# Fitting a helical minibinder to NADH-quinone oxidoreductase subunit C

A tryptophan on a helix was the most distinctive residue of this site on bacterial NADH-quinone oxidoreductase subunit C. Its indole ring lay among both nonpolar and charged side chains.

Target sequence: MTRNDLVVDKLRAALGAAVEEISDFRDERTIFVPKNKLIETCRLLRDDPALRYNFLSDIVADDYLPDFPRFVVSYHLLSMPNKHRLRLRVWVDDPDDGPPTLADVWPIATWLEMEVYDLMGVRFAGNGSLRRLFLPEDWQGHPLRKDYPLGYEEVQFSFNWQEIDAKKPYAKQ

Starting 75-residue minibinder: MTREERIKEAKELAEEMEKEFLKIVEEHGYDATDEALKKYINKFLELIEKFPEDRLDIRDILLESFRKVYKELKQ

All structures and binding outcomes here were computed, and none of the binders was made or assayed. Each step modified the parent, meaning the best design up to that point.

## Tyrosine in place of Ile41, isoleucine in place of Leu62

Ile41 lay on binder helix 2 and Leu62 on helix 3. Their contacts were unknown because the starting design could not be placed reliably on the target. In short, these replacements likely worsened binding, and they were dropped. The variant's placement was also uncertain, leaving no structural explanation.

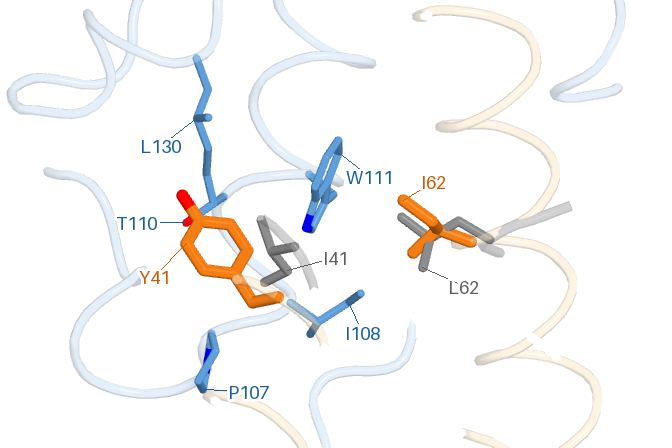
Tyrosine in place of Ile41 and isoleucine in place of Leu62, with old side chains gray, new ones orange, and target residues, including Pro107, Ile108 and Trp111, blue. Dashes in these pictures mark polar contacts in a single prediction; the text counts only contacts that most of the models share.

## Glutamate in place of Ile41, tyrosine in place of Phe66

This step added a charge to helix 2 and a hydroxyl to helix 3, at positions with no known partners. The pair had no appreciable predicted effect and was not kept. No dependable binding geometry emerged.

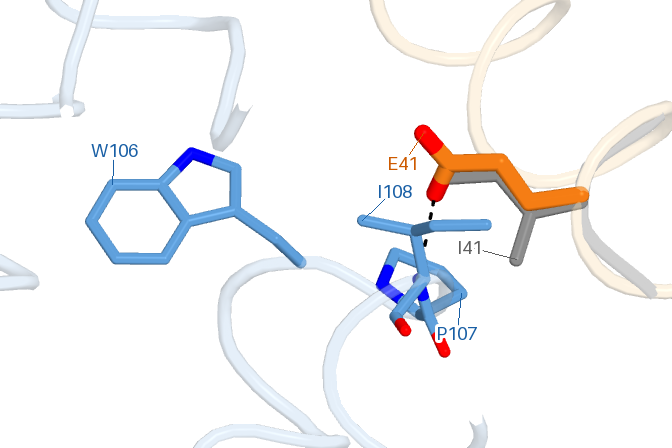
Glutamate in place of Ile41 near target Trp106, Pro107 and Ile108, with the old binder laid onto the new pose.

## Tyrosine in place of Leu62

Binder Leu62, its contacts still undefined, gave way to a phenolic ring. Applied to this binder, the replacement was predicted to be neutral, and the parent stayed. The complex remained unresolved.

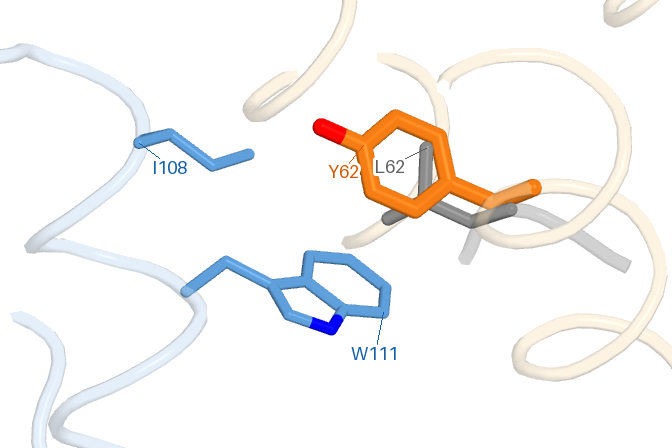
Tyrosine in place of Leu62, with target Ile108 and Trp111.

## Phenylalanine in place of Ile41, asparagine in place of Leu56

Neither Ile41 nor Leu56, on binder helix 3, had assignable contacts. Once both were replaced, binding was expected to decrease relative to the parent, which was retained. Without a trustworthy pose, the cause was unclear.

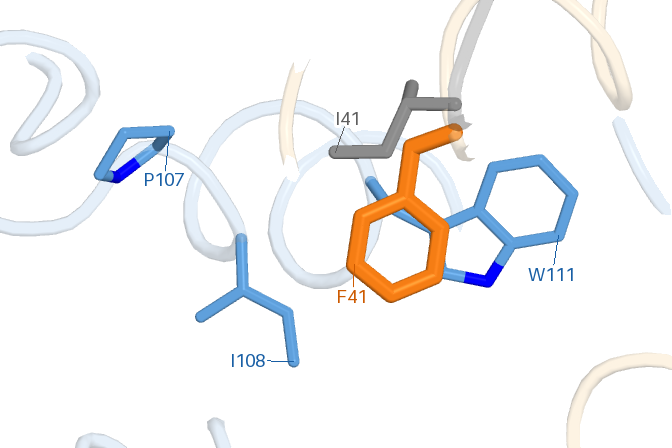
Phenylalanine in place of Ile41, with target Pro107, Ile108 and Trp111.

## Methionine in place of Leu37

Leu37, on binder helix 2, likewise had no established partner. Introduced there, methionine improved the predicted affinity and was carried forward. The binder now took a definite position, with its Met37 against target Pro107 and Ile108. A longer, unbranched side chain may have conformed better to this nonpolar patch.

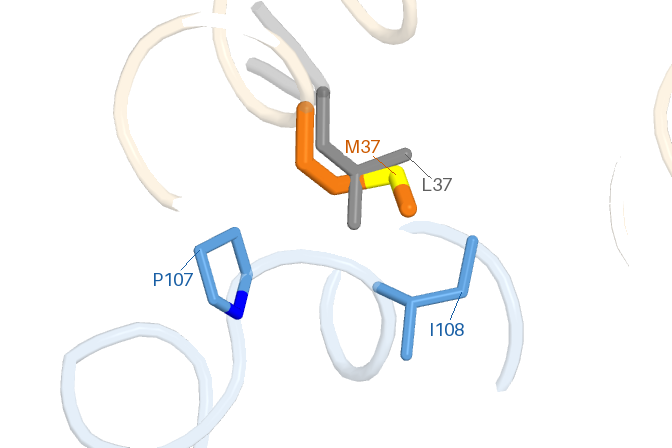
Methionine in place of Leu37, with target Pro107 and Ile108.

## Leucine in place of Arg55, histidine in place of Arg67

On binder helix 3, Arg55 hydrogen-bonded to the backbone of target Leu135, and Arg67 formed a salt bridge with target Asp58. For this pair, binding was expected to fall, and the parent stood. The pose became uncertain again. Losing those polar links may have mattered, but neither replacement was examined alone.

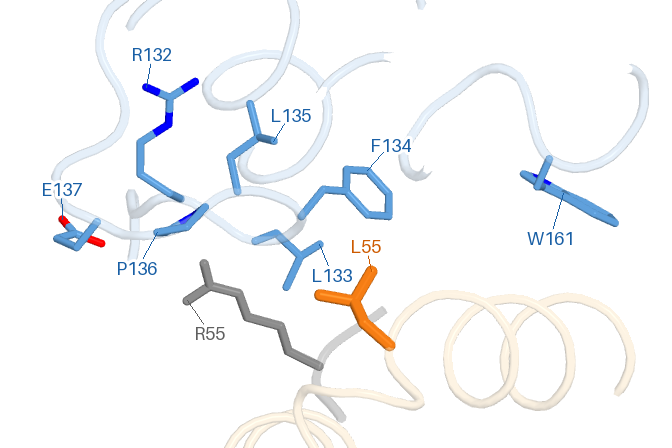
Leucine in place of Arg55, with target residues including Leu133, Phe134 and Leu135.

## Phenylalanine in place of Leu62

Binder Leu62 now rested on target Trp111. The verdict on phenylalanine was likely far better binding, and it joined the parent. Its ring reached both Ile108 and Trp111 of the target, although binder Ile41 left target Pro107 and binder Ile48 left Trp111. A broad nonpolar face probably filled this space better. Tyrosine's earlier neutrality could reflect the cost of burying a hydroxyl, or a parent that lacked Met37.

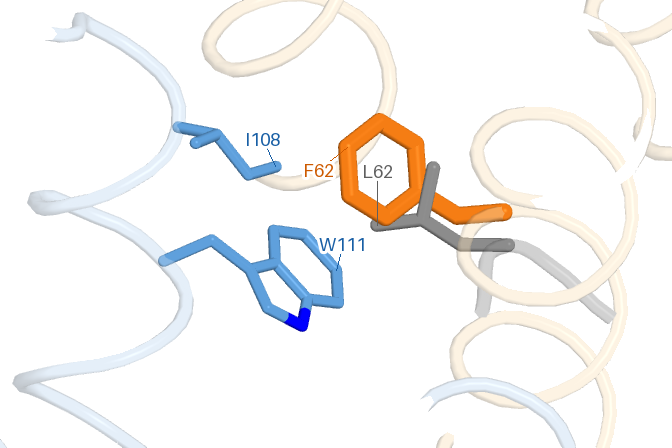
Phenylalanine in place of Leu62, with target Ile108 and Trp111.

## Arginine in place of Leu63, aspartate in place of Arg67

On binder helix 3, Leu63 only grazed target Trp111 and Glu115, while Arg67 now scarcely reached target Asp58. The pair was computed to be favorable and was adopted. Arg63 formed salt bridges with target Asp58 and Glu115, whereas Asp67 made no lasting contact. Binder Tyr70 lost its hydrogen bond to target Arg85. Moving the positive charge by a helical turn plausibly suited the acidic patch, though the replacements were not separated.

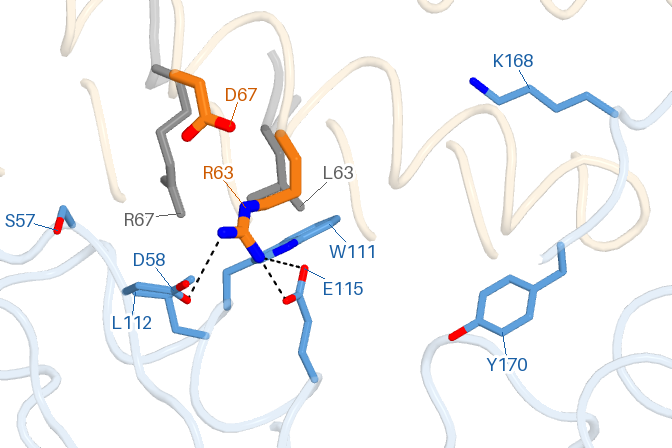
Arginine in place of Leu63 and aspartate in place of Arg67, with target residues including Asp58, Trp111 and Glu115.

## Valine in place of Met37

Binder Met37 lay against target Pro107 and Ile108. Applied here, valine was predicted to be detrimental, so methionine remained. Valine touched the same residues, but binder Tyr30 moved from target Asn54 and Phe55 to Pro81 and Lys83, and binder Asp31 lost its hydrogen bond to Asn54. The short, branched side chain may have seated this region less well.

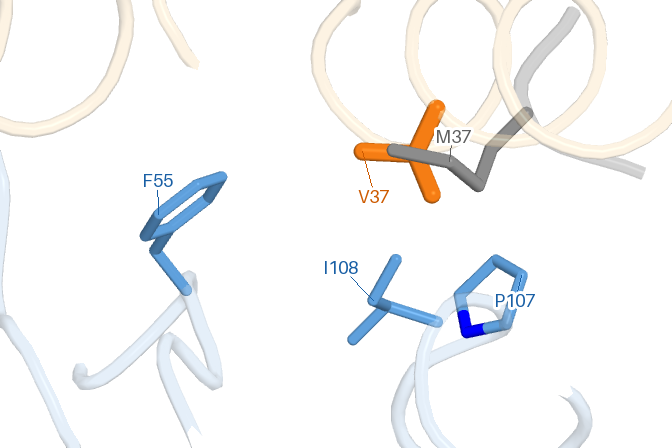
Valine in place of Met37, with target Phe55, Pro107 and Ile108.

## Phenylalanine in place of Asp31, aspartate in place of Arg59

Asp31, in a binder loop, hydrogen-bonded to target Asn54. Arg59, on helix 3, lay along target Trp111 and Phe134 and formed a salt bridge with Glu115. With both replaced, binding was expected to decrease, and the variant was set aside. In a shifted pose, Phe31 met Asn54, while Asp59 hydrogen-bonded to Trp111 but sat near the likewise negative Glu115. Repulsion was a plausible contributor, although either replacement could have been costly.

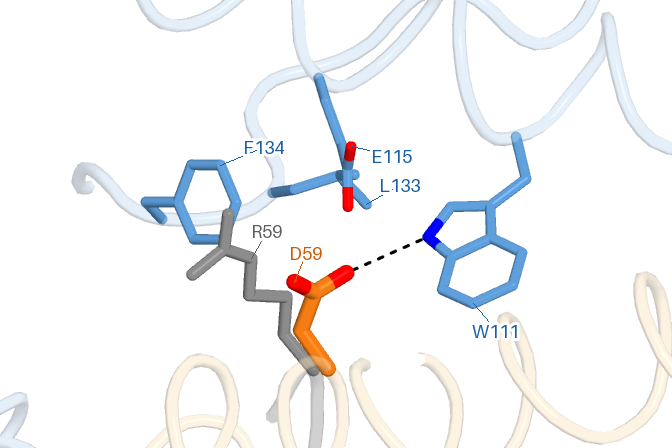
Aspartate in place of Arg59, with target Trp111, Glu115, Leu133 and Phe134.

## Valine in place of Phe66

Binder Phe66 contacted target Phe55, Ser57 and Ile108. Introducing valine gave a better modelled affinity, and the variant became the parent. Val66 merely brushed Phe55, but binder Tyr30 gained contact with target Pro81, and binder Arg63 with target Leu112. Binder Asp31 lost its bond to target Asn54. Less bulk perhaps let neighboring groups settle, since valine's own contacts did not explain the gain.

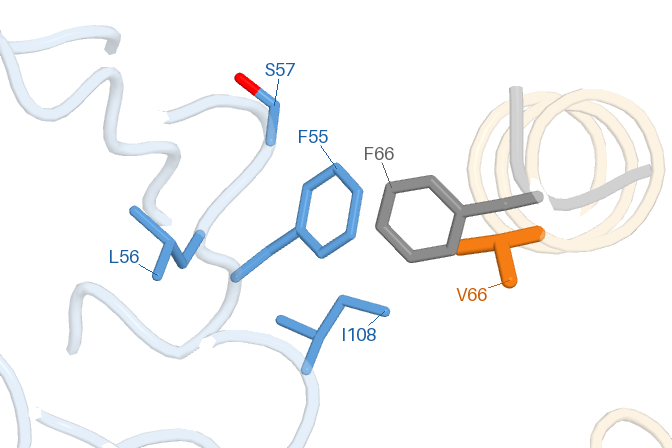
Valine in place of Phe66, with target Phe55, Leu56, Ser57 and Ile108.

## Tyrosine in place of Ile48

In this parent, Ile48 of binder helix 2 again touched target Trp111. For tyrosine, binding was expected to fall, and isoleucine was kept. Tyr48 instead met target Arg131 and Leu133 and hydrogen-bonded to the Arg132 backbone. The pose shifted, separating binder Ile41, Arg55 and Lys74 from target Trp111, Phe134 and Leu78, respectively. Accommodating the ring apparently cost more than its contacts returned.

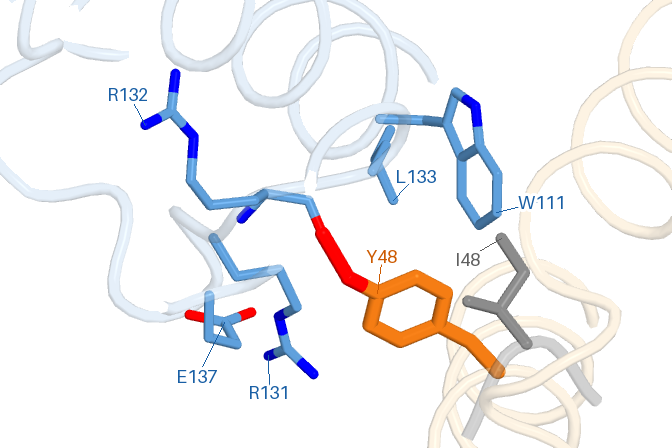
Tyrosine in place of Ile48, with target residues including Trp111, Arg131, Arg132 and Leu133.

## Isoleucine in place of Phe44, tyrosine in place of Asp60

Phe44, on binder helix 2, leaned on target Trp111, while Asp60, on helix 3, had no persistent partner. In brief, binding was likely far worse, and both replacements were discarded. Ile44 still touched Trp111 and Tyr60 reached target Trp161, but binder Arg55 and Arg63 lost contact with target Phe134 and Leu112, respectively. Lost aromatic packing, added bulk at position 60, or both may have been responsible.

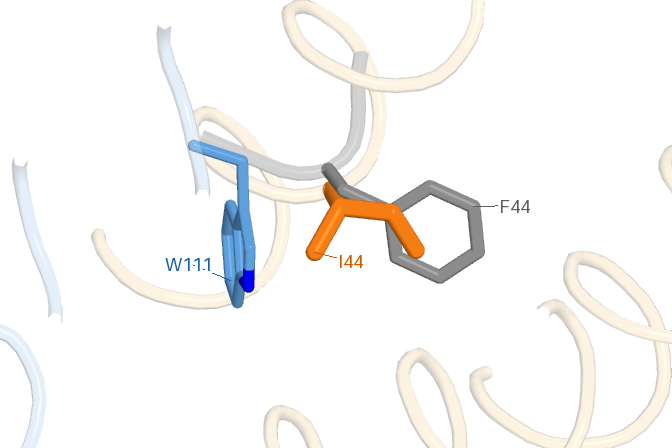
Isoleucine in place of Phe44, with target Trp111.

## Arginine in place of Leu56, glutamate in place of Lys74

On binder helix 3, Leu56 touched target Phe134, and Lys74 lay against target Leu78, close to the positive Arg85. The predicted effect was favorable, and both replacements were kept. Arg56 preserved the Phe134 contact. Glu74 formed a salt bridge with Arg85, touched target Leu78 and Met80, and hydrogen-bonded through its backbone to target Lys83. Binder Asp31 regained target Asn54, and binder Leu45 reached target Arg131. Turning repulsion into attraction offered a likely reason, but the gain belonged to the pair.

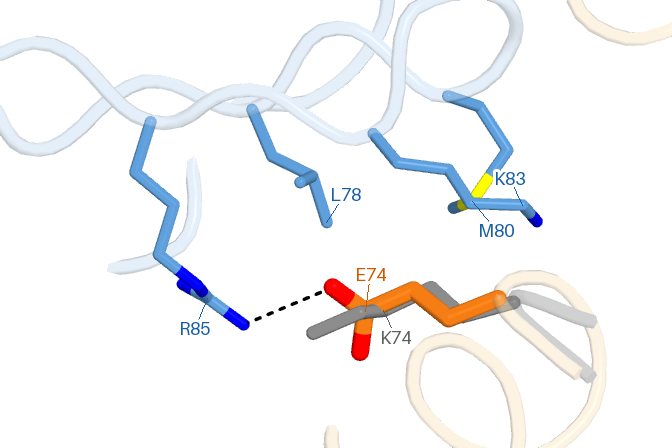
Glutamate in place of Lys74, with target Leu78, Met80, Lys83 and Arg85.

## Leucine in place of Lys38

Lys38, on binder helix 2, rested against target Pro107. In this binder, leucine was predicted to be neutral and was not adopted. It only skimmed Pro107. Binder Arg55 gained target Pro136 while binder Leu45 lost target Arg131, changes that may have cancelled.

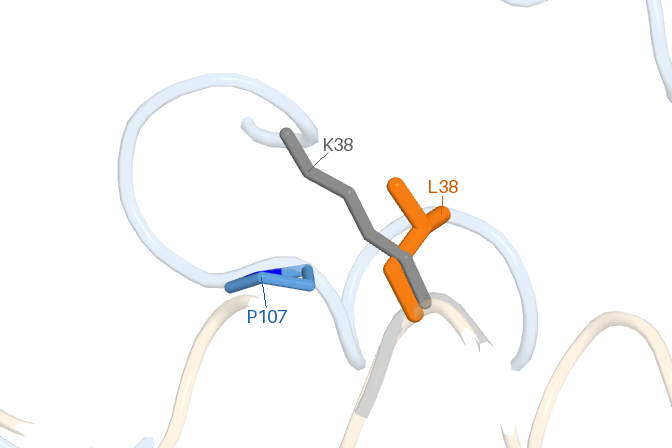
Leucine in place of Lys38, with target Pro107.

## Valine in place of Tyr70

Tyr70, on binder helix 3, lay against target Phe55 and Ser57. With valine there, binding was expected to stay level with the parent, which was retained. Val70 touched target Phe55 and Met80, and binder Val66 closed onto Phe55. These contacts perhaps offset those that binder Tyr30 and Asp31 lost around target Asn54.

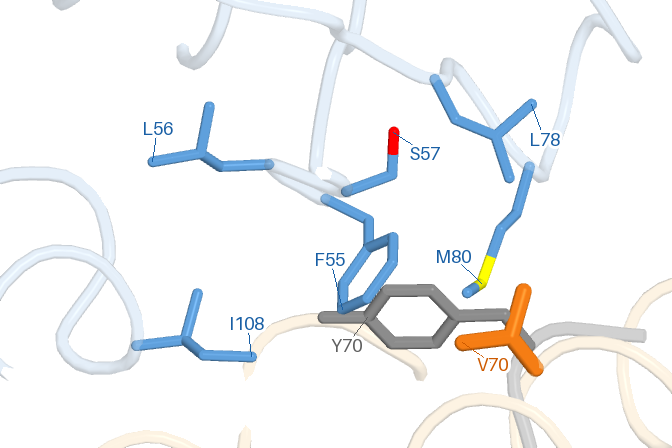
Valine in place of Tyr70, with target residues including Phe55, Ser57 and Met80.

## What the target asked of a binder

The best design carried Met37, Arg56, Phe62, Arg63, Val66, Asp67 and Glu74, and was predicted to bind far better than the start.

Final sequence: MTREERIKEAKELAEEMEKEFLKIVEEHGYDATDEAMKKYINKFLELIEKFPEDRRDIRDIFRESVDKVYKELEQ

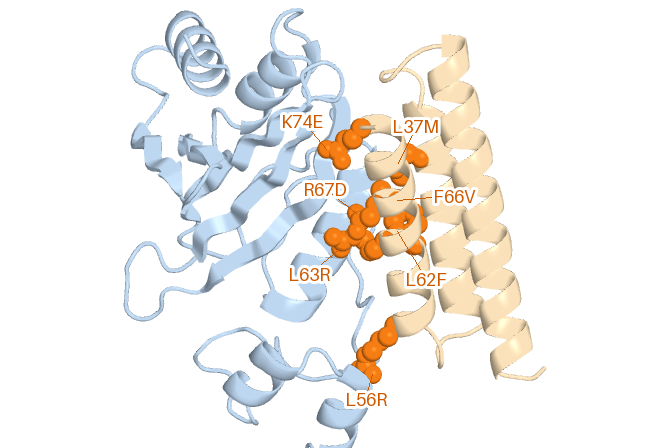
The final complex, with the target pale blue, the binder pale orange, and side chains that differ from the start as orange spheres.

The predictions favored a nonpolar core around target Pro107, Ile108 and Trp111, supplied by binder Met37, Ile41, Phe44, Leu45 and Phe62. Single replacements supported flexible methionine at 37, phenylalanine at 62, and modest bulk at 48 and 66.

Around that core, they favored complementary charges: binder Arg59 and Arg63 toward the acidic patch of target Glu115 and Asp58, and binder Glu74 toward target Arg85. Binder Arg55 and Arg56 lay against target Phe134. The evidence for these positions came from paired replacements and was less specific.

The predictions argued against facing like charges, shortening binder residue 37, and placing large rings at 48 or 66, even where those rings made extra contacts.